Substitutions in a nanobody against a Bacillales DUF4878 domain-containing protein

The starting design was a 125-residue nanobody that sat with its CDR3 loop along a strand of the target, a DUF4878 domain-containing protein from Bacillales. Nothing here was measured experimentally; both structures and binding outcomes are computational predictions. Numbering is sequential along each chain rather than by an antibody scheme.

Target sequence: MKRLVTVLLGTIWLAGCGSSGPAVEELDRVPREVEEAIETEHSLQMIDNGTASYLVFRTYLSVKPEFETRGSTLIIDLKEAPPKSDQIKTHVYKVETDWKLDTIETRINGEPAPFAVITSI

Starting nanobody: DVQLVESGGGLVNPGGSLRLSCAASGRTSRIYAMGWFRQAPGKEREFVVAIFRSGRTKDAVSLEGRFTISRDNAKNTVYLQINSLRPEDTAVYYCASSEIRFVPPELSESYFNYWGQGTLVTVSS

Binder Val103 paired backbone to backbone with target Asp102 and Ile104. Beside it, binder Phe102 lay in a partly hydrophobic patch, and the prolines that followed rested on target Phe115. Binder Ile100, Pro104, Ser110 and Tyr111 gathered around target Ile118. Each mutant was made from, and compared with, the best design up to that point, called the reference.

The first mutant was R56N, in CDR2, where the arginine hydrogen-bonded to target Thr103. Carrying R56N, the nanobody was predicted to be a far weaker binder than the reference. No reliable pose emerged, so one can only infer that the short, neutral asparagine lacked the reach or charge needed here.

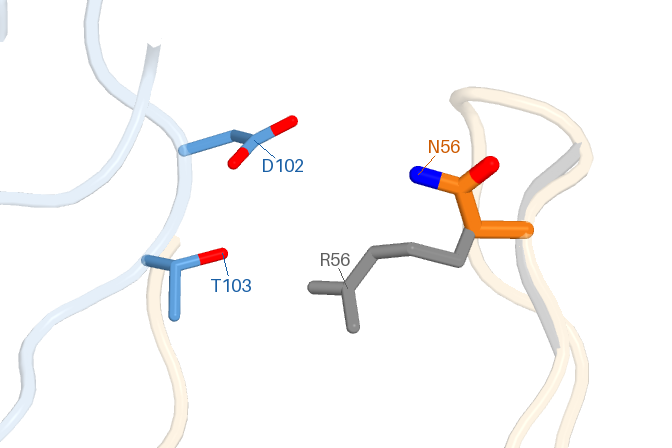
R56N laid onto the earlier pose, with the old side chain gray, the new one orange and target Asp102 and Thr103 blue. Dashes in these pictures mark polar contacts in a single prediction; the text follows the consensus of the predictions, so the two can differ.

E99R reversed the charge of a CDR3 glutamate that lay against target Ser120 and hydrogen-bonded to it. The prediction for E99R: a better binder, and the new reference. The arginine only grazed target Asp48, Ser120 and Ile121, and binder Ile100 came off target Ile118. Those contacts did not explain the gain, though a positive charge may suit the neighborhood of acidic Asp48.

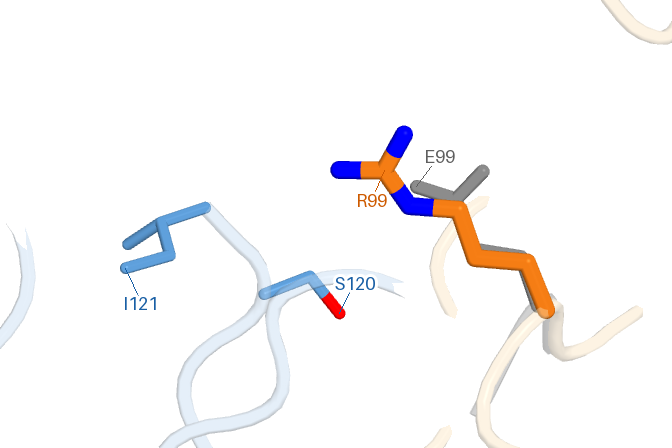
E99R beside target Ser120 and Ile121.

R99K/S110G replaced that lightly engaged arginine along with binder Ser110, which touched target Ile118 and hydrogen-bonded to its backbone. With this pair, affinity was expected to decrease. Lysine kept the same glancing contacts, but glycine lost the hydrogen bond, and binder Tyr111 also left Ile118. The missing hydroxyl was a plausible cause, although this mutant could not separate the substitutions.

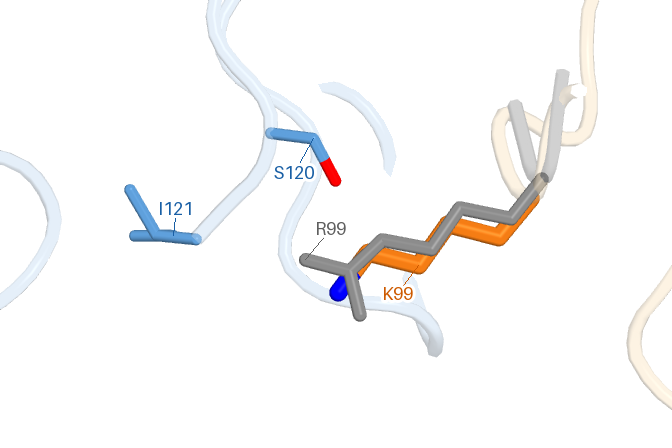
R99K beside target Ser120 and Ile121.

Y111F removed the hydroxyl from the binder tyrosine resting on target Ile118. Predicted affinity decreased relative to the reference. Phenylalanine found no lasting contact. CDR1 and CDR2 gained contacts with target Trp99 and Asp102, while CDR3 lost some with target Thr97, Leu101 and Thr103, suggesting that the hydroxyl had influenced how the loop sat.

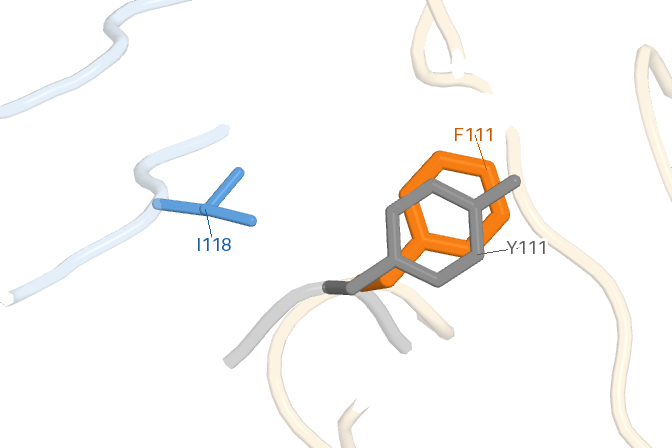
Y111F beside target Ile118.

F102I changed the binder ring that lay among target Ser53, Val95 and the stretch from Leu101 to Ile104. Computationally, this mutant bound favorably compared with the reference, so E99R/F102I was carried forward. Isoleucine held on to that stretch and traded Ser53 and Val95 for target Met46 and Thr97, while binder Tyr111 loosened from target Ile118. A compact, branched hydrophobe probably fitted the patch more comfortably than a flat ring.

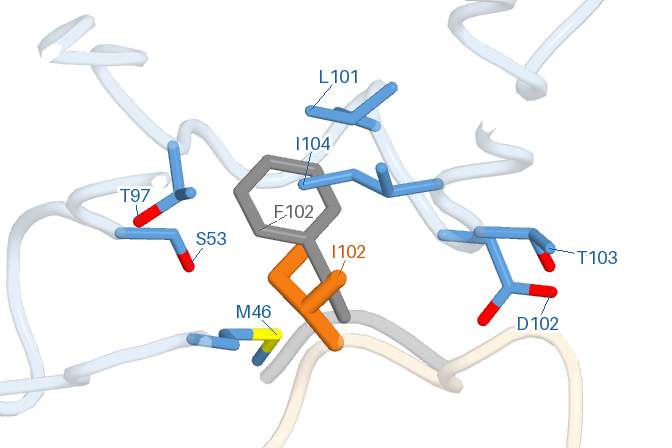
F102I among target Met46, Ser53, Thr97 and Leu101 through Ile104.

E106D shortened a binder glutamate that leaned on target Pro114. Carrying E106D, the nanobody was predicted to bind much like the reference, and the substitution was not kept. Aspartate still reached the proline, so the extra methylene apparently mattered little.

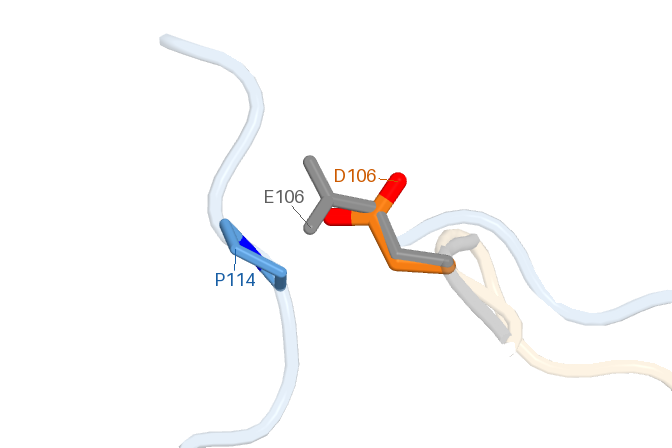
E106D beside target Pro114.

R101I/V103K changed both neighbors of binder Ile102. In the reference, Arg101 hydrogen-bonded to the backbone of target Asp98 and Leu101 and lay against target Trp99, while Val103 made the strand pairing and touched target Thr103. The computed result: a far worse binder. It could not be placed on the target with confidence. Losing the arginine's hydrogen bonds, putting a flexible charged residue in the paired strand, or both could have been responsible.

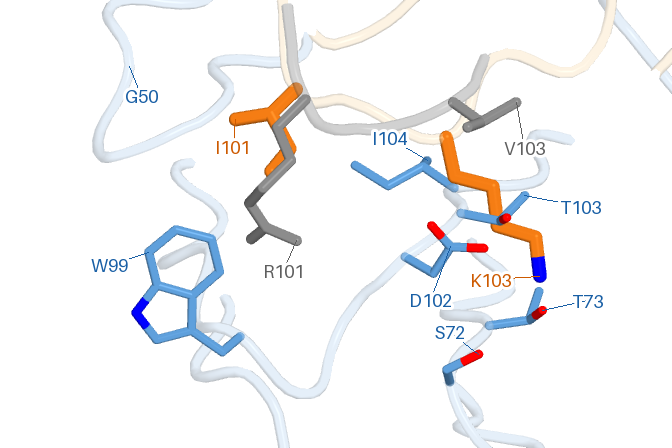
R101I/V103K laid onto the earlier pose, near target residues including Trp99, Asp102, Thr103 and Ile104.

R99Q/V103Y replaced the same valine together with binder Arg99, which in this reference touched and hydrogen-bonded to target Ser120. With these substitutions, affinity was expected to fall sharply. Glutamine kept the hydrogen bond and tyrosine kept the backbone pairing, but binder Ile102 lost target Leu101, and binder Pro105 lost target Ile104 and Phe115. Binder Arg56 gained a bond to target Ser72. The bulky ring may have disturbed its neighbors, though the lost charge could also have contributed.

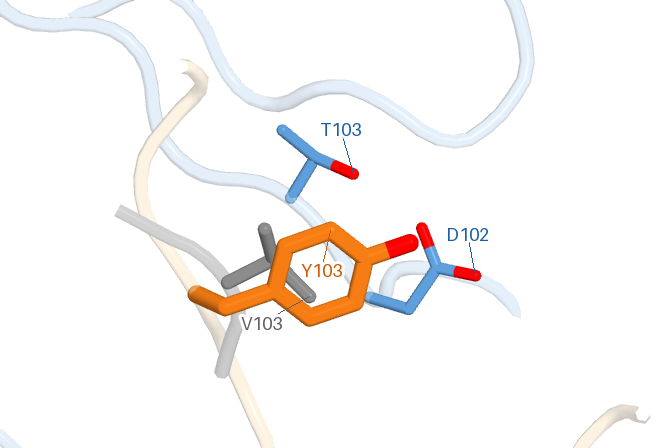
V103Y beside target Asp102 and Thr103.

R99H changed only the arginine facing target Ser120. Modelled affinity decreased relative to the reference. Histidine both touched and hydrogen-bonded to that serine, so the contacts offered no explanation. Arginine's length or dependable positive charge may have been what counted, since histidine is shorter and mostly neutral.

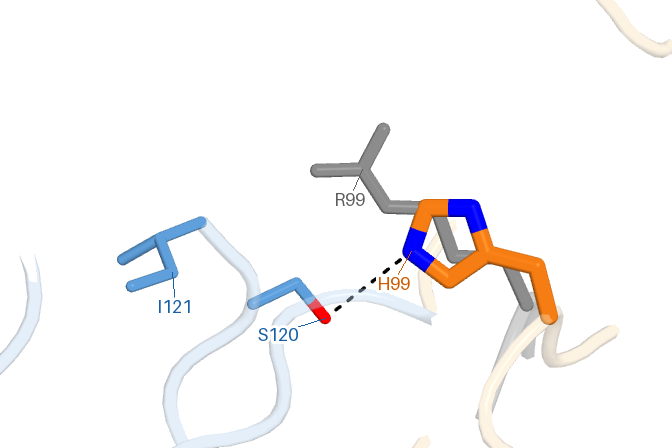
R99H beside target Ser120 and Ile121.

S108A took the hydroxyl off a binder serine that only brushed target Ile118. Computationally, it bound comparably to the reference, which was retained. Alanine had no persistent contact, and the pose shifted. Binder Phe52 met target Asp102 and Thr103, binder Arg101 exchanged its bonds to target Asp98 and Leu101 for one from its backbone to target Asp48, and binder Ile102 left Leu101. These gains and losses may have roughly cancelled.

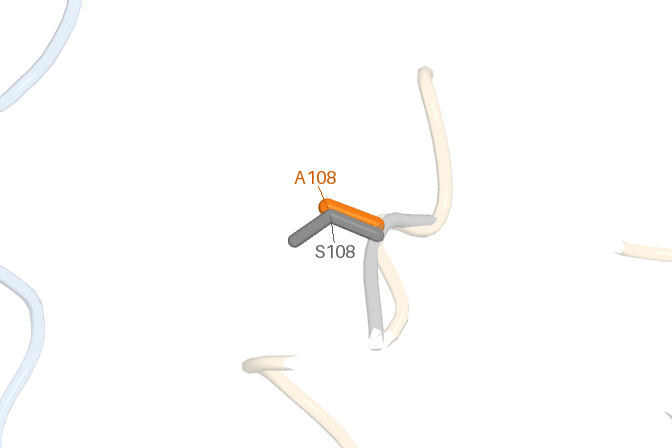
S108A, with the old binder laid onto the new pose and no target residue near enough to draw.

V103S put a small polar residue at the binder's strand-pairing position, where valine touched target Thr103. Carrying V103S, the nanobody was predicted to be weaker than the reference. The pairing survived and serine added a hydrogen bond to the backbone of target Asp102, but its packing against Thr103 was gone, as were binder Arg101's bonds to the target backbone. Valine's branched shape and preference for strands probably outweighed an extra polar contact.

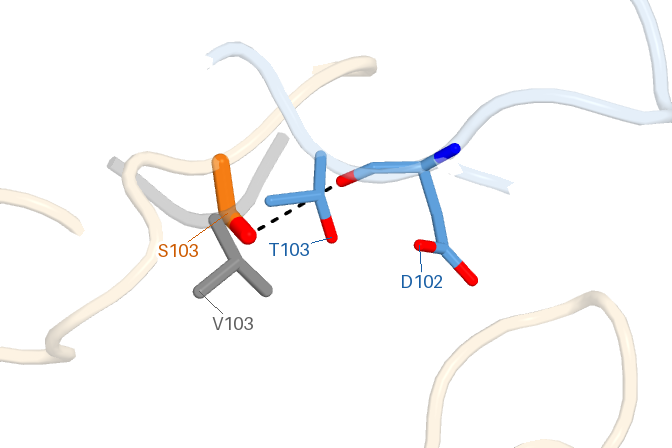
V103S beside target Asp102 and Thr103.

S110G, now alone, removed the binder side chain that hydrogen-bonded to the backbone of target Ile118. The prediction: a worse binder. Glycine merely skimmed target Ile118 and Ser120. The lost bond and a more flexible loop were likely reasons, and this meant the earlier R99K/S110G result could not be pinned on lysine.

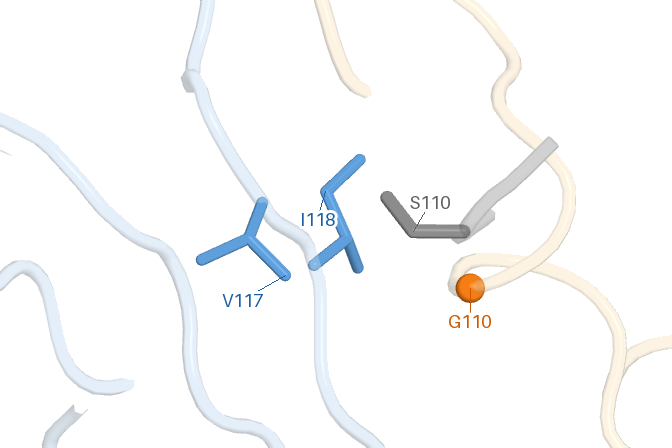
S110G beside target Val117 and Ile118.

P104R/S108N replaced the binder proline seated on target Phe115 and Ile118, plus the serine at the fringe of Ile118. With this pair, affinity was expected to drop steeply. There was no trustworthy pose to inspect. Exchanging a rigid ring for a long, charged chain on a hydrophobic surface seemed the likelier problem, but neither substitution was tested alone.

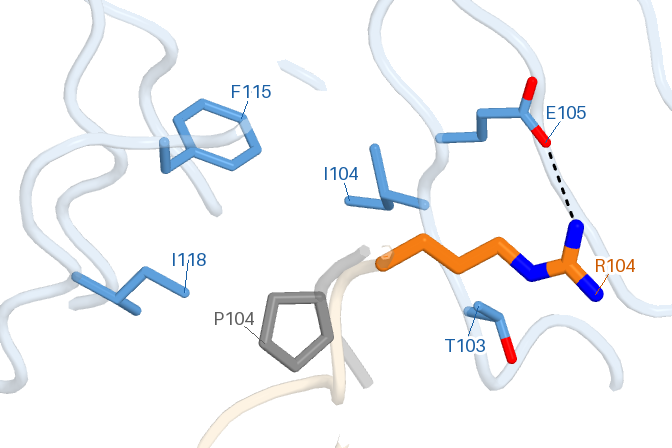
P104R among target Thr103, Ile104, Glu105, Phe115 and Ile118.

Y111F was then made in the E99R/F102I background, where the tyrosine hardly reached target Ile118. Predicted affinity decreased relative to the reference. This time phenylalanine did settle against Ile118, so the contacts did not account for the loss. Touching that residue was evidently not sufficient.

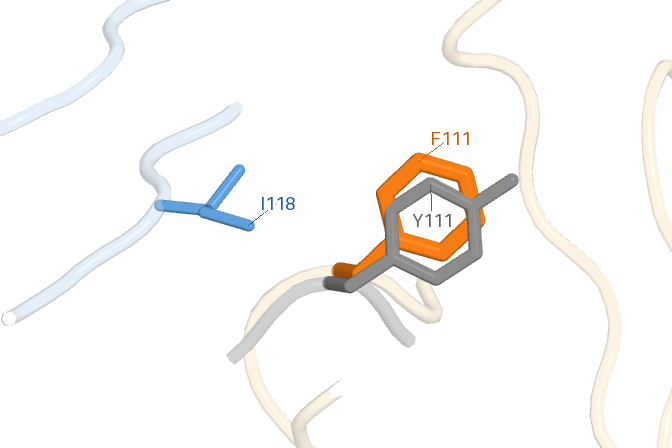
Y111F next to target Ile118.

A33I/Y111I combined a change to the same tyrosine with one at a CDR1 alanine that had no stable target contact. Computationally, the pair bound favorably compared with the reference and replaced it. Binder Ile111 nestled against target Ile118, while Ile33 still made no regular contact. Binder Phe52 and Ser54 picked up target Asp102 and Trp99 respectively, and binder Arg99 bonded to the backbone of target Ile121. Binder Arg101 lost its bonds to the target backbone, and Ile102 lost target Leu101. Aliphatic packing at 111, an indirect effect of Ile33 on the loops, or both may have helped.

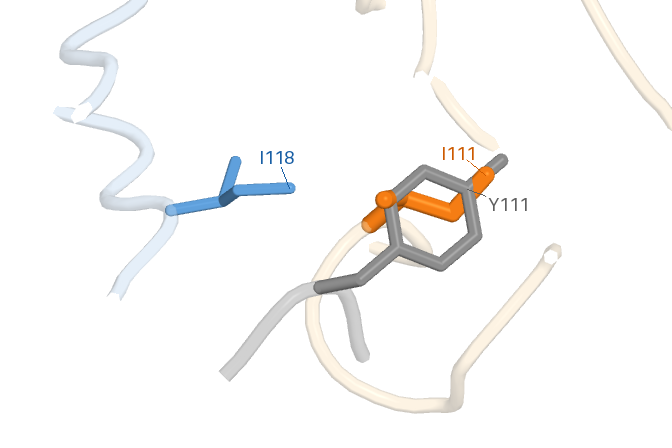
Y111I beside target Ile118.

F52W enlarged the CDR2 ring now lying against target Asp102. Carrying F52W, the nanobody was predicted to bind about as well as the reference, and phenylalanine stayed. Tryptophan made the same contact, so its extra surface apparently found nothing useful.

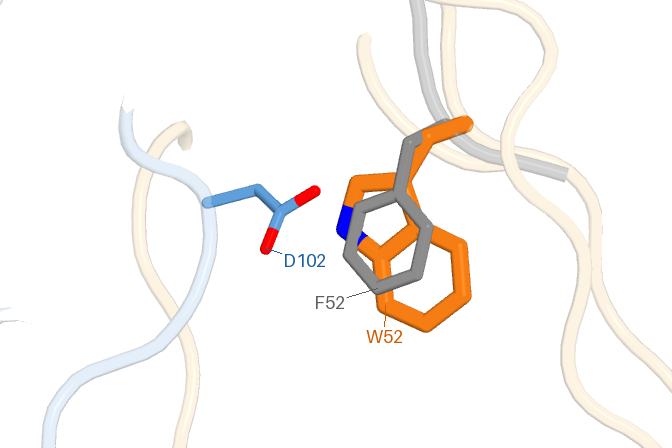
F52W beside target Asp102.

P105N replaced the binder proline resting on target Thr103 and Glu105. The modelled outcome: a worse binder. Asparagine made only faint contact with target Thr103 and Ile104. Binder Arg56 lost its hydrogen bond to Thr103, although binder Phe52 and Ser54 gained contacts nearby. Proline probably supplied both packing and a backbone shape suited to the strand.

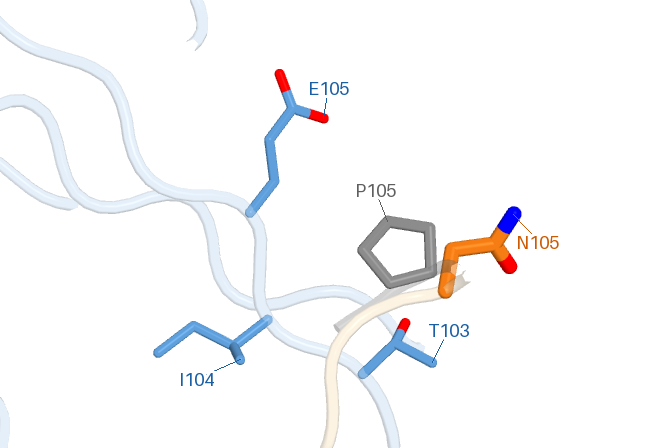
P105N beside target Thr103, Ile104 and Glu105.

The best design overall was A33I/E99R/F102I/Y111I, which had a confidently modelled interface and was predicted to bind far better than the start.

Final nanobody: DVQLVESGGGLVNPGGSLRLSCAASGRTSRIYIMGWFRQAPGKEREFVVAIFRSGRTKDAVSLEGRFTISRDNAKNTVYLQINSLRPEDTAVYYCASSRIRIVPPELSESIFNYWGQGTLVTVSS

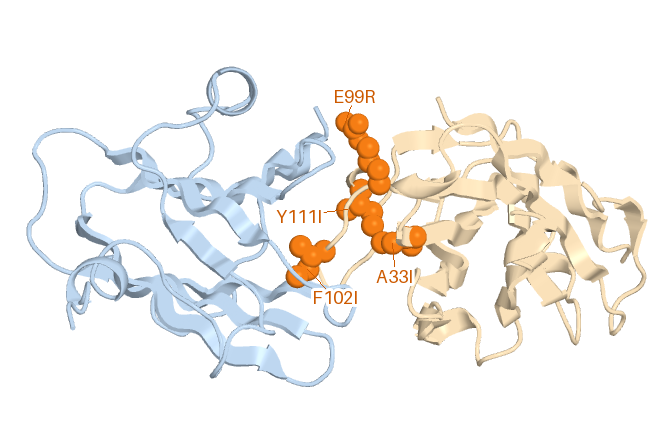
The final complex, with the target pale blue, the binder pale orange and side chains that differ from the start as orange spheres.

Against this target, the predictions favored a CDR3 that paired its backbone with target Asp102 and Ile104 and surrounded that pairing with compact nonpolar side chains. On the binder, that meant isoleucine over phenylalanine at 102, valine over serine at 103, and proline over asparagine at 105. Binder Pro104 covered target Phe115 and Ile118, and Ile111 also met Ile118, although its benefit was seen only together with Ile33.

Around that core, the predictions favored arginine at binder 56, which ended up salt-bridged to target Asp102 and hydrogen-bonded to Thr103, and at binder 99, which reached the backbone of target Ile121. Serine was preferred to glycine at binder 110, though it was not among the final design's main contacts. Binder positions 52, 106 and 108 tolerated conservative changes without gain. The things to avoid were asparagine at 56, glutamate or histidine at 99, phenylalanine at 111 and, on the less certain evidence of double mutants, bulky or charged residues at 103 and 104.